The target is a DUF6894 domain-containing protein from Mesorhizobium, possibly a single domain of it. The site spans a helix and the neighbouring strands and loops, and mixes acidic side chains with hydrophobic ones.

Target sequence: MALYYFDIDENGDLYPDDQGTNCEDFPQVKREAISALVDMIKESLPDGDHHRLSIKVRNDSGTIVLQVALNFDVEAEHRSARTSPDSHV

The starting binder, an antibody Fv: VH: QVQLVQSGAEVKKPGASVKVSCKGSGYTDTWRYAHWVRQAPGQRLEWIGEIRVKRGYAKYNQKFKGRVTLTVDISASTAYMELSSLRSEDTAVYYCARDLQQVPKSGVLPIWGQGTLVTVSS VL: DVVMTQSPLSLPVTPGEPASISCRSSQSLVNLFGKNKLNWYLQKPGQSPQLLIYGASNRDSGVPDRFSGSGSGTDFTLKISRVEAEDVGVYYCMQYFESPLTFGQGTKVEIK

Structure prediction before any mutation:
Amino acid sequence: MALYYFDIDENGDLYPDDQGTNCEDFPQVKREAISALVDMIKESLPDGDHHRLSIKVRNDSGTIVLQVALNFDVEAEHRSARTSPDSHV
Amino acid sequence: QVQLVQSGAEVKKPGASVKVSCKGSGYTDTWRYAHWVRQAPGQRLEWIGEIRVKRGYAKYNQKFKGRVTLTVDISASTAYMELSSLRSEDTAVYYCARDLQQVPKSGVLPIWGQGTLVTVSS
Amino acid sequence: DVVMTQSPLSLPVTPGEPASISCRSSQSLVNLFGKNKLNWYLQKPGQSPQLLIYGASNRDSGVPDRFSGSGSGTDFTLKISRVEAEDVGVYYCMQYFESPLTFGQGTKVEIK
């Protein structure tokens, strides 16, 4: 059982963890971080075409022991009323 | 220590509006979501909605959509809930709540304000 | 909306004895990683709600170990191994699996 701090970066919005969470082992730390990213994207419904969520996990000595990230990208086919430059309409 | 301090009790007439404030201490840039919950006398707690503090995106319980507006003033570390077209059934204690920045628990309400009594009477 | 149903609604207890509160949801609250999106709160008389248990079974910081949560899916239980006078109040379960967030009716625990 050890205390870990989960710092969140959501599209450049930083949320440092100053409370911490007790975890039994490193596999639990990893599960908690990944589960949190999945829940955050479900809750937030990303705006725009690009959304980045990441968590950096620090132990109680301040050492980063894990970083996980989730990137969401929407690619839409761009449509124009004009043809490409090479087709000259 | 994270604390949420709400504005004082309000007495309103039917048809009026009320705006309740919720000020967070010490963590203006770490406040991810502000939630609003109310409790009418003798009733269960009822979620009103949430607002993403830094971006201003709000989601509402459909029951209140059209009558409630959630806003945030980031520079003042203050979230607001405005409820319009008040009815006697809106008499309740209104709470704000937020996360503790533990392992992200979206929808977990670990810190609550002291509550704001809103009384709607003729 | 997910309907949360608590039982009993009133629970008179003798100090030092165990207490048990049930919460049932109208749909499963477990996510893809096996986490149950269910919290327990205590609202002491005249106070705002305070978090006791999150994720069905995890005690919040500072919560005494006489409180424990269990259950999965649709059926959840809060147990108090030895009730103390300071434990009186109304206990609520809350789901945060989907919007809107919804609460049980509350269970009033009082000393008999």

Binder residues carry H: or L: for the heavy or light chain, and target residues have no prefix. Numbering is sequential along each chain. All structures and binding outcomes here are computed predictions, not measurements.

At the start, CDR-H1 and CDR-H2 face E10, D13, Y15 and E43. H:V103 in CDR-H3 rests on F6, E32 and A36, and CDR-L1 lies along the helix. Each mutant is made from the parent, meaning the best design so far, and compared with it.

The first mutant combines H:R32S and L:F33R. H:R32 in CDR-H1 forms salt bridges with E10 and E43 and lies against Y15 and M40, while L:F33 in CDR-L1 covers I34, S35 and V38. The mutant is predicted to underperform the parent. The serine holds no steady contact, the new arginine keeps only S35, and the pose shifts, bringing H:W31 onto the target but breaking CDR-H2 hydrogen bonds. Lost charge pairing and lost hydrophobic cover could both contribute.

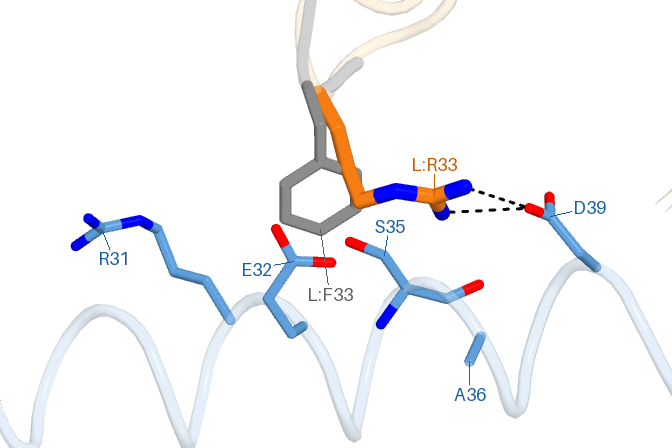
L:F33R near R31, E32, S35, A36 and D39, with the old binder overlaid on the new pose (old side chain gray, new orange, target blue). These views use one predicted model apiece and draw its polar contacts as dashes; the discussion ignores those that don't recur across predictions.

L:V30L enlarges a CDR-L1 residue that has no stable contact with the target. Once it is introduced, the modelled interaction persists about unaltered. Leucine makes no lasting contact either, which probably explains the tolerance.

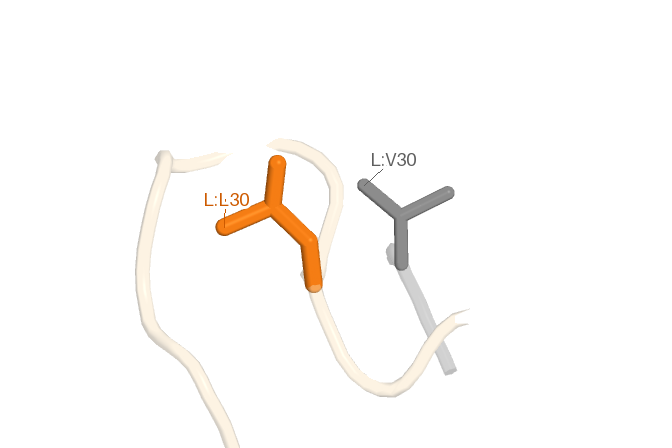
L:V30L, with no target residue near enough to draw.

H:K54R changes a CDR-H2 lysine that lies against D13 and Y15 and hydrogen-bonds to the backbone of L14. Predicted binding is essentially unchanged. Arginine reproduces these contacts, so one long, positive side chain seems to serve as well as the other.

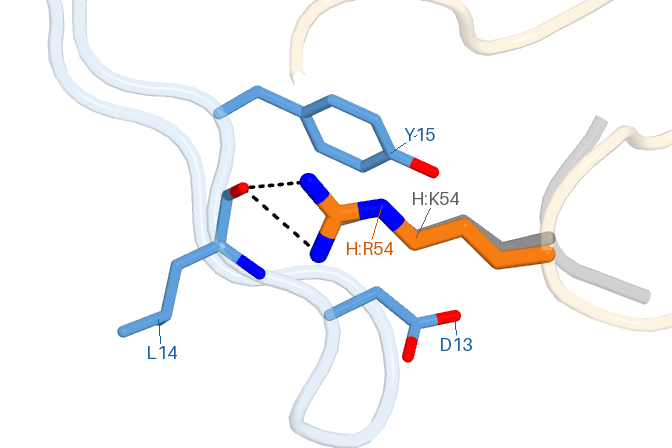
H:K54R beside D13, L14 and Y15.

H:R55Y replaces the neighbouring arginine, which pairs with D13 and hydrogen-bonds to the N11 backbone. Affinity is estimated to be lower than the parent's. Tyrosine hydrogen-bonds to N11 but cannot form a salt bridge. H:K54 takes over the pairing with D13 and lets go of L14 and Y15, apparently a poor exchange.

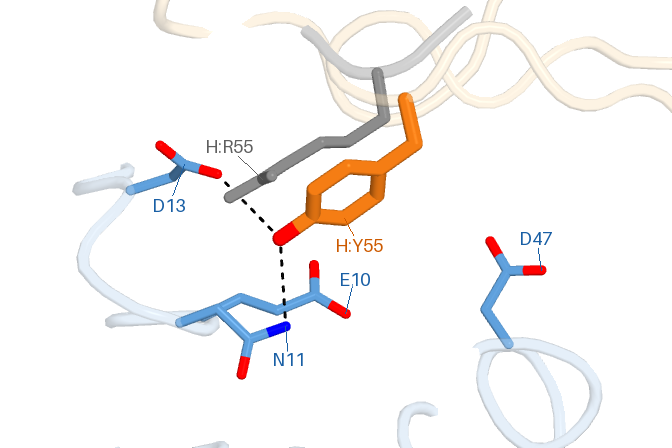
H:R55Y with E10, N11, D13 and D47.

H:T30S trims a CDR-H1 residue that grazes Y15 and P16. If we introduce it, we can expect steady binding. Serine still brushes Y15, suggesting that the missing methyl group contributes little.

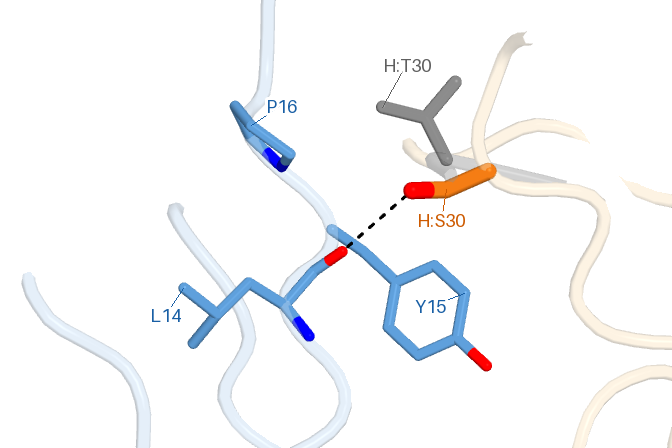
H:T30S near L14, Y15 and P16.

H:P104G removes a CDR-H3 proline that makes no consistent contact in this parent. The mutant is predicted to perform like the parent. Glycine also stays unengaged, and the loop appears to tolerate the extra backbone freedom.

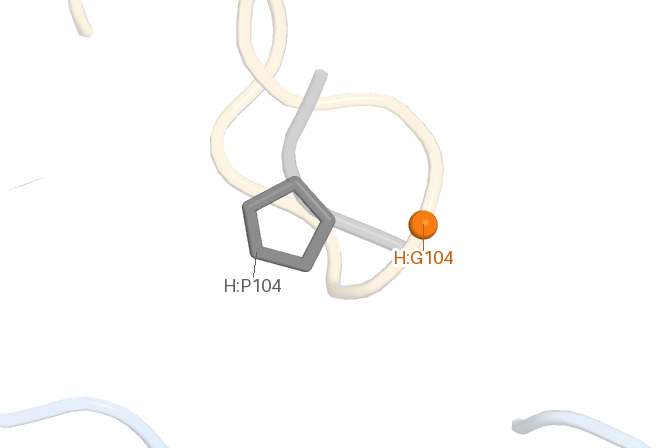
H:P104G, with the old binder overlaid on the new pose and no target residue in drawing range.

H:R55L puts a hydrophobic residue in place of the arginine that holds N11 and D13. With it, the modelled interaction weakens. Leucine only skims D13, and H:R32 loses its salt bridge to E43. Taken with the tyrosine result, this points to a need for positive charge opposite D13.

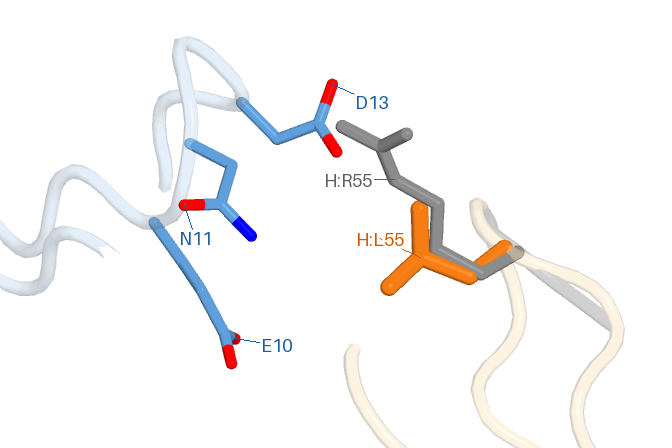
H:R55L with E10, N11 and D13.

H:Y27K comes together with L:F33Y. H:Y27 in CDR-H1 just reaches D18, and L:F33 sits on I34, S35 and V38. Binding-wise, the mutant is computed to be about unchanged. The lysine finds no steady partner, while the new tyrosine keeps I34 and S35 but not V38. Retaining an aromatic ring on the helix may be enough.

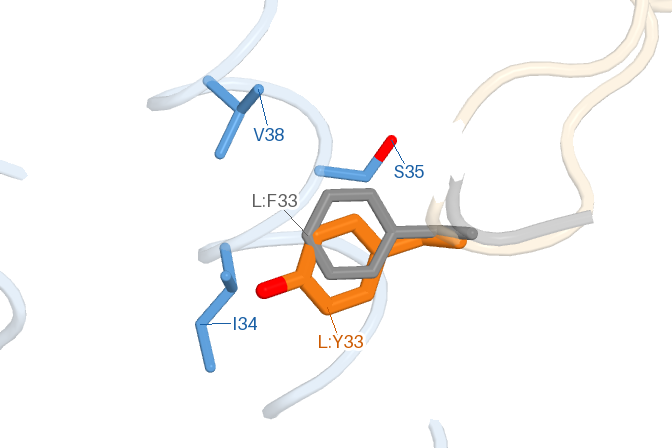
L:F33Y against I34, S35 and V38.

H:S106I replaces a small, polar CDR-H3 residue in marginal contact with E43. Affinity is estimated to be far higher than the parent's. Isoleucine packs against D39 and M40, probably burying helix surface that serine is too small to cover, with methionine a natural partner for its branched hydrocarbon. This mutant becomes the parent.

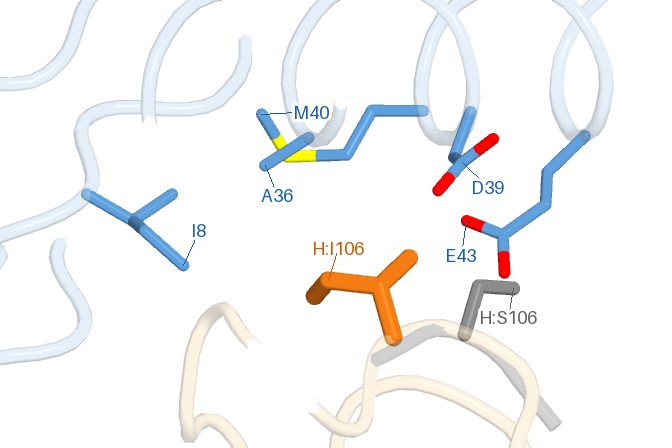
H:S106I among I8, A36, D39, M40 and E43.

H:K54R returns on the new parent, where the lysine rests on D13 and Y15. We can expect binding to hold steady. Arginine keeps that packing and adds a hydrogen bond to the L14 backbone, which seems to bring little net benefit.

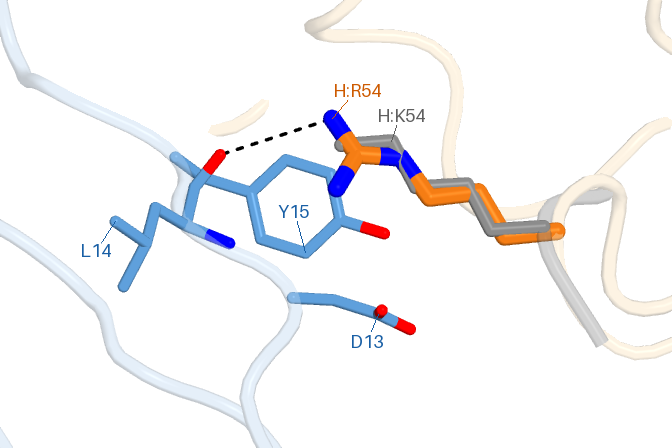
H:K54R with D13, L14 and Y15.

H:K59R alters a CDR-H2 lysine that hydrogen-bonds to the L45 backbone and pairs with D47. In the prediction, the binder performs like the parent. Arginine instead bonds to the E43 backbone and leans on P46, perhaps trading one set of contacts for another of similar worth.

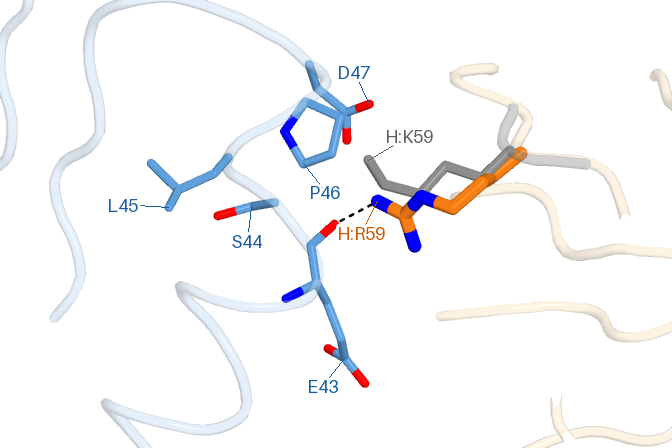
H:K59R along E43, S44, L45, P46 and D47.

H:R32N and H:K59H are made together. H:R32 bridges E10 and E43 and touches Y15, while H:K59 holds L45 and D47. Once both are introduced, the predicted interaction weakens. Asparagine has no stable contact, histidine turns to E43, and H:R52 loses a salt bridge with D13. Removing positive charge from this acidic surface is a plausible cause, though neither replacement is tested alone.

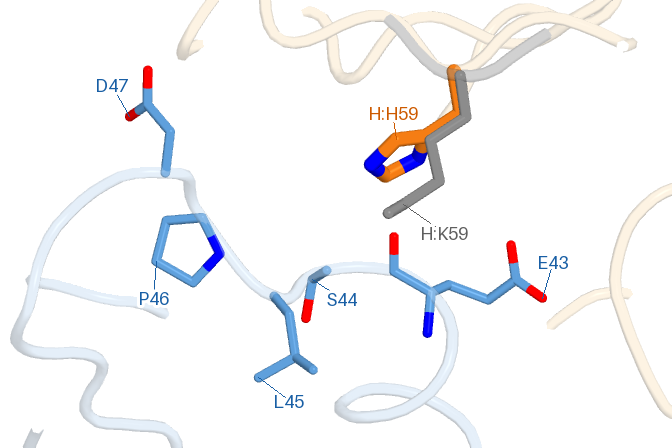
H:K59H along E43, S44, L45, P46 and D47.

H:R32Y and H:P104H replace the same bridging arginine and the proline, which in this parent rests on T21. Predicted binding is impaired. Tyrosine hydrogen-bonds to E10 and lies on Y15 and M40. Histidine keeps T21 and bonds to E32, which H:V103 no longer touches. These new contacts may not repay the arginine's lost salt bridges, but the histidine could also carry a cost.

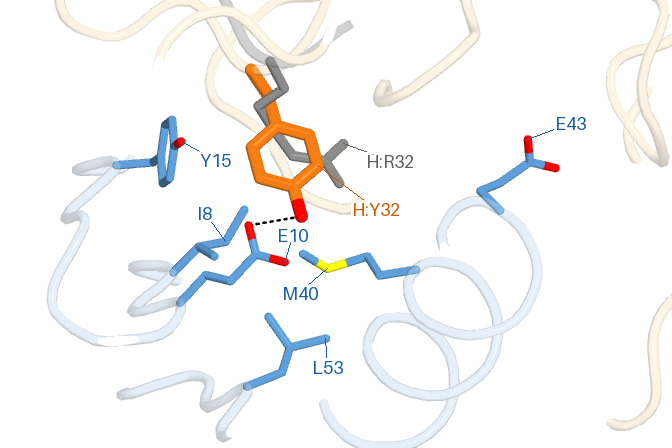
H:R32Y among I8, E10, Y15, M40 and E43.

H:K54G removes the side chain lying across D13 and Y15. Affinity is estimated to be far lower than the parent's. Glycine keeps neither contact. The likely cost is the lost packing and charge, possibly compounded by a more flexible CDR-H2.

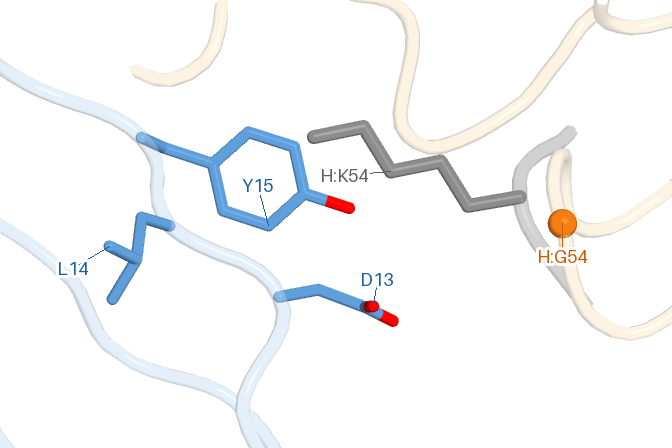
H:K54G beside D13, L14 and Y15.

H:Y33W accompanies H:V103E. H:Y33 in CDR-H1 leans on E43, and H:V103 nestles among F6, I8, E32 and A36. If we introduce both, we can expect looser binding. Tryptophan preserves the E43 contact. Glutamate keeps F6 and A36 and makes a backbone hydrogen bond to T21, but brings a negative charge close to E32 in a largely hydrophobic patch. That mismatch seems the likelier cause, although the two effects are not separated.

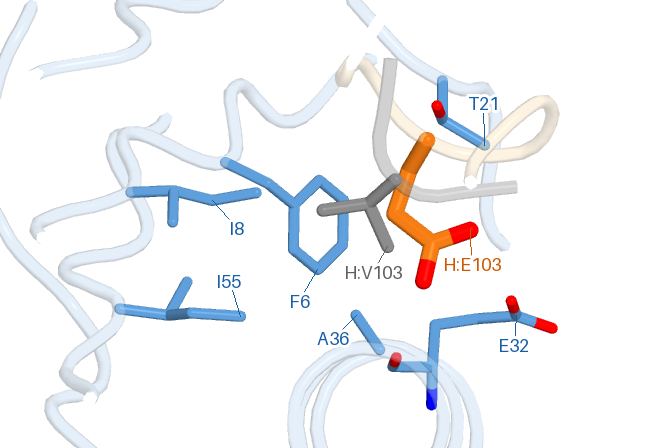
H:V103E among F6, I8, T21, E32, A36 and I55.

H:I106Y swaps the isoleucine on D39 and M40 for an aromatic residue. The binder is predicted to underperform the parent. Tyrosine retains only M40, although H:Q101 gains contacts with F6 and D17. Since serine also fares worse than isoleucine, the position seems to suit a medium-sized aliphatic side chain.

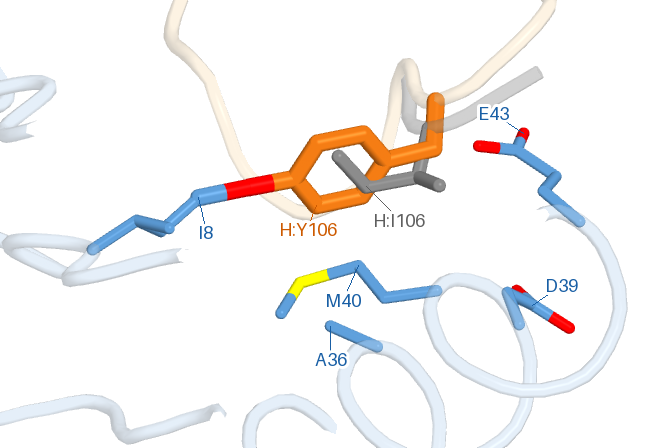
H:I106Y among I8, A36, D39, M40 and E43.

H:K54P puts proline where lysine meets D13 and Y15. Once it is in place, the computed interaction weakens. Proline touches D13 but not Y15, and H:R52 switches from D13 to S44 and D47. The remaining packing may explain why the penalty is smaller than with glycine.

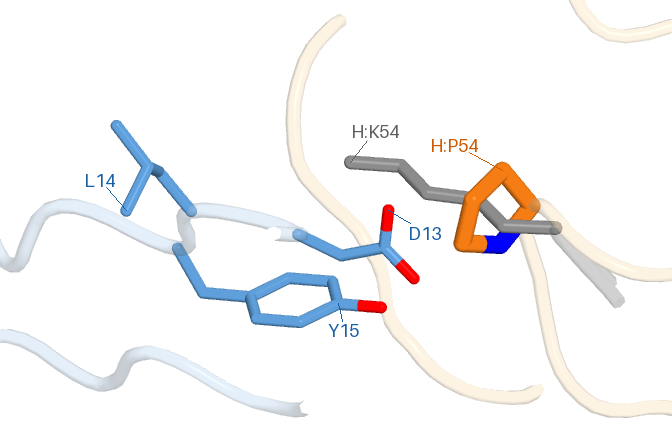
H:K54P beside D13, L14 and Y15.

H:Y33Q is paired with H:Q101A. H:Y33 rests against E43, while H:Q101 in CDR-H3 touches Y15 and hydrogen-bonds to the P16 backbone. Predicted binding is improved. H:Q33 hydrogen-bonds to E43, and alanine keeps Y15 while giving up P16. H:R52 trades D13 for a salt bridge with E43, and H:I106 reaches A36. Better polar pairing around E43 may be responsible, but neither replacement can be credited alone. Both are carried forward.

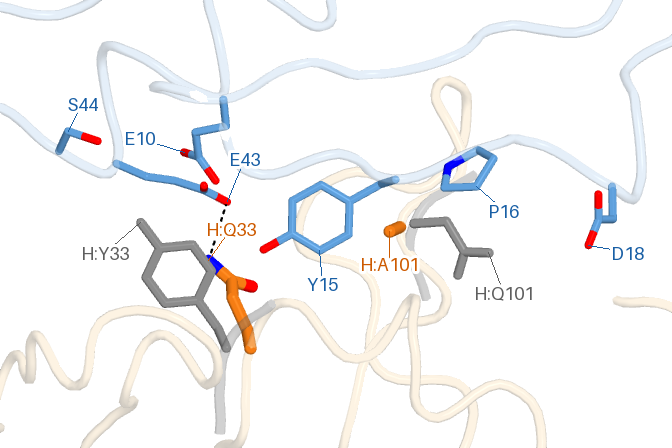
H:Y33Q and H:Q101A with E10, Y15, P16, D18, E43 and S44.

The best design carries H:Y33Q, H:Q101A and H:S106I. It is predicted to bind far better than the starting Fv, and its interface is modelled with confidence.

Final sequence: VH: QVQLVQSGAEVKKPGASVKVSCKGSGYTDTWRQAHWVRQAPGQRLEWIGEIRVKRGYAKYNQKFKGRVTLTVDISASTAYMELSSLRSEDTAVYYCARDLAQVPKIGVLPIWGQGTLVTVSS VL: DVVMTQSPLSLPVTPGEPASISCRSSQSLVNLFGKNKLNWYLQKPGQSPQLLIYGASNRDSGVPDRFSGSGSGTDFTLKISRVEAEDVGVYYCMQYFESPLTFGQGTKVEIK

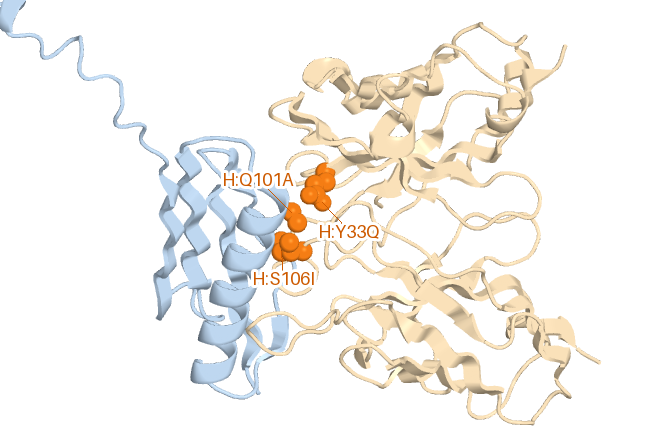
The whole final complex, with the target pale blue, the binder pale orange and the side chains that differ from the start as orange spheres.

Against this target, the predictions favor compact hydrophobic residues in CDR-H3 and positive charge facing the acidic residues. The clearest gain is isoleucine at H:106, against M40 and A36, where serine and tyrosine both do worse. In CDR-H2, they favor lysine or arginine at H:54, across D13 and Y15, and arginine at H:55, paired with D13.

Evidence from paired replacements is less direct. It supports arginine at H:32 between E10 and E43, valine at H:103 on F6, I8 and A36, an aromatic ring at L:33 on the helix, and glutamine at H:33 together with alanine at H:101. Conservative replacements at H:30, H:59 and L:30 make little predicted difference.

The predictions argue against glycine or proline at H:54 and uncharged residues at H:55 and, more tentatively, against removing the charge at H:32 or placing an acid at H:103 beside E32.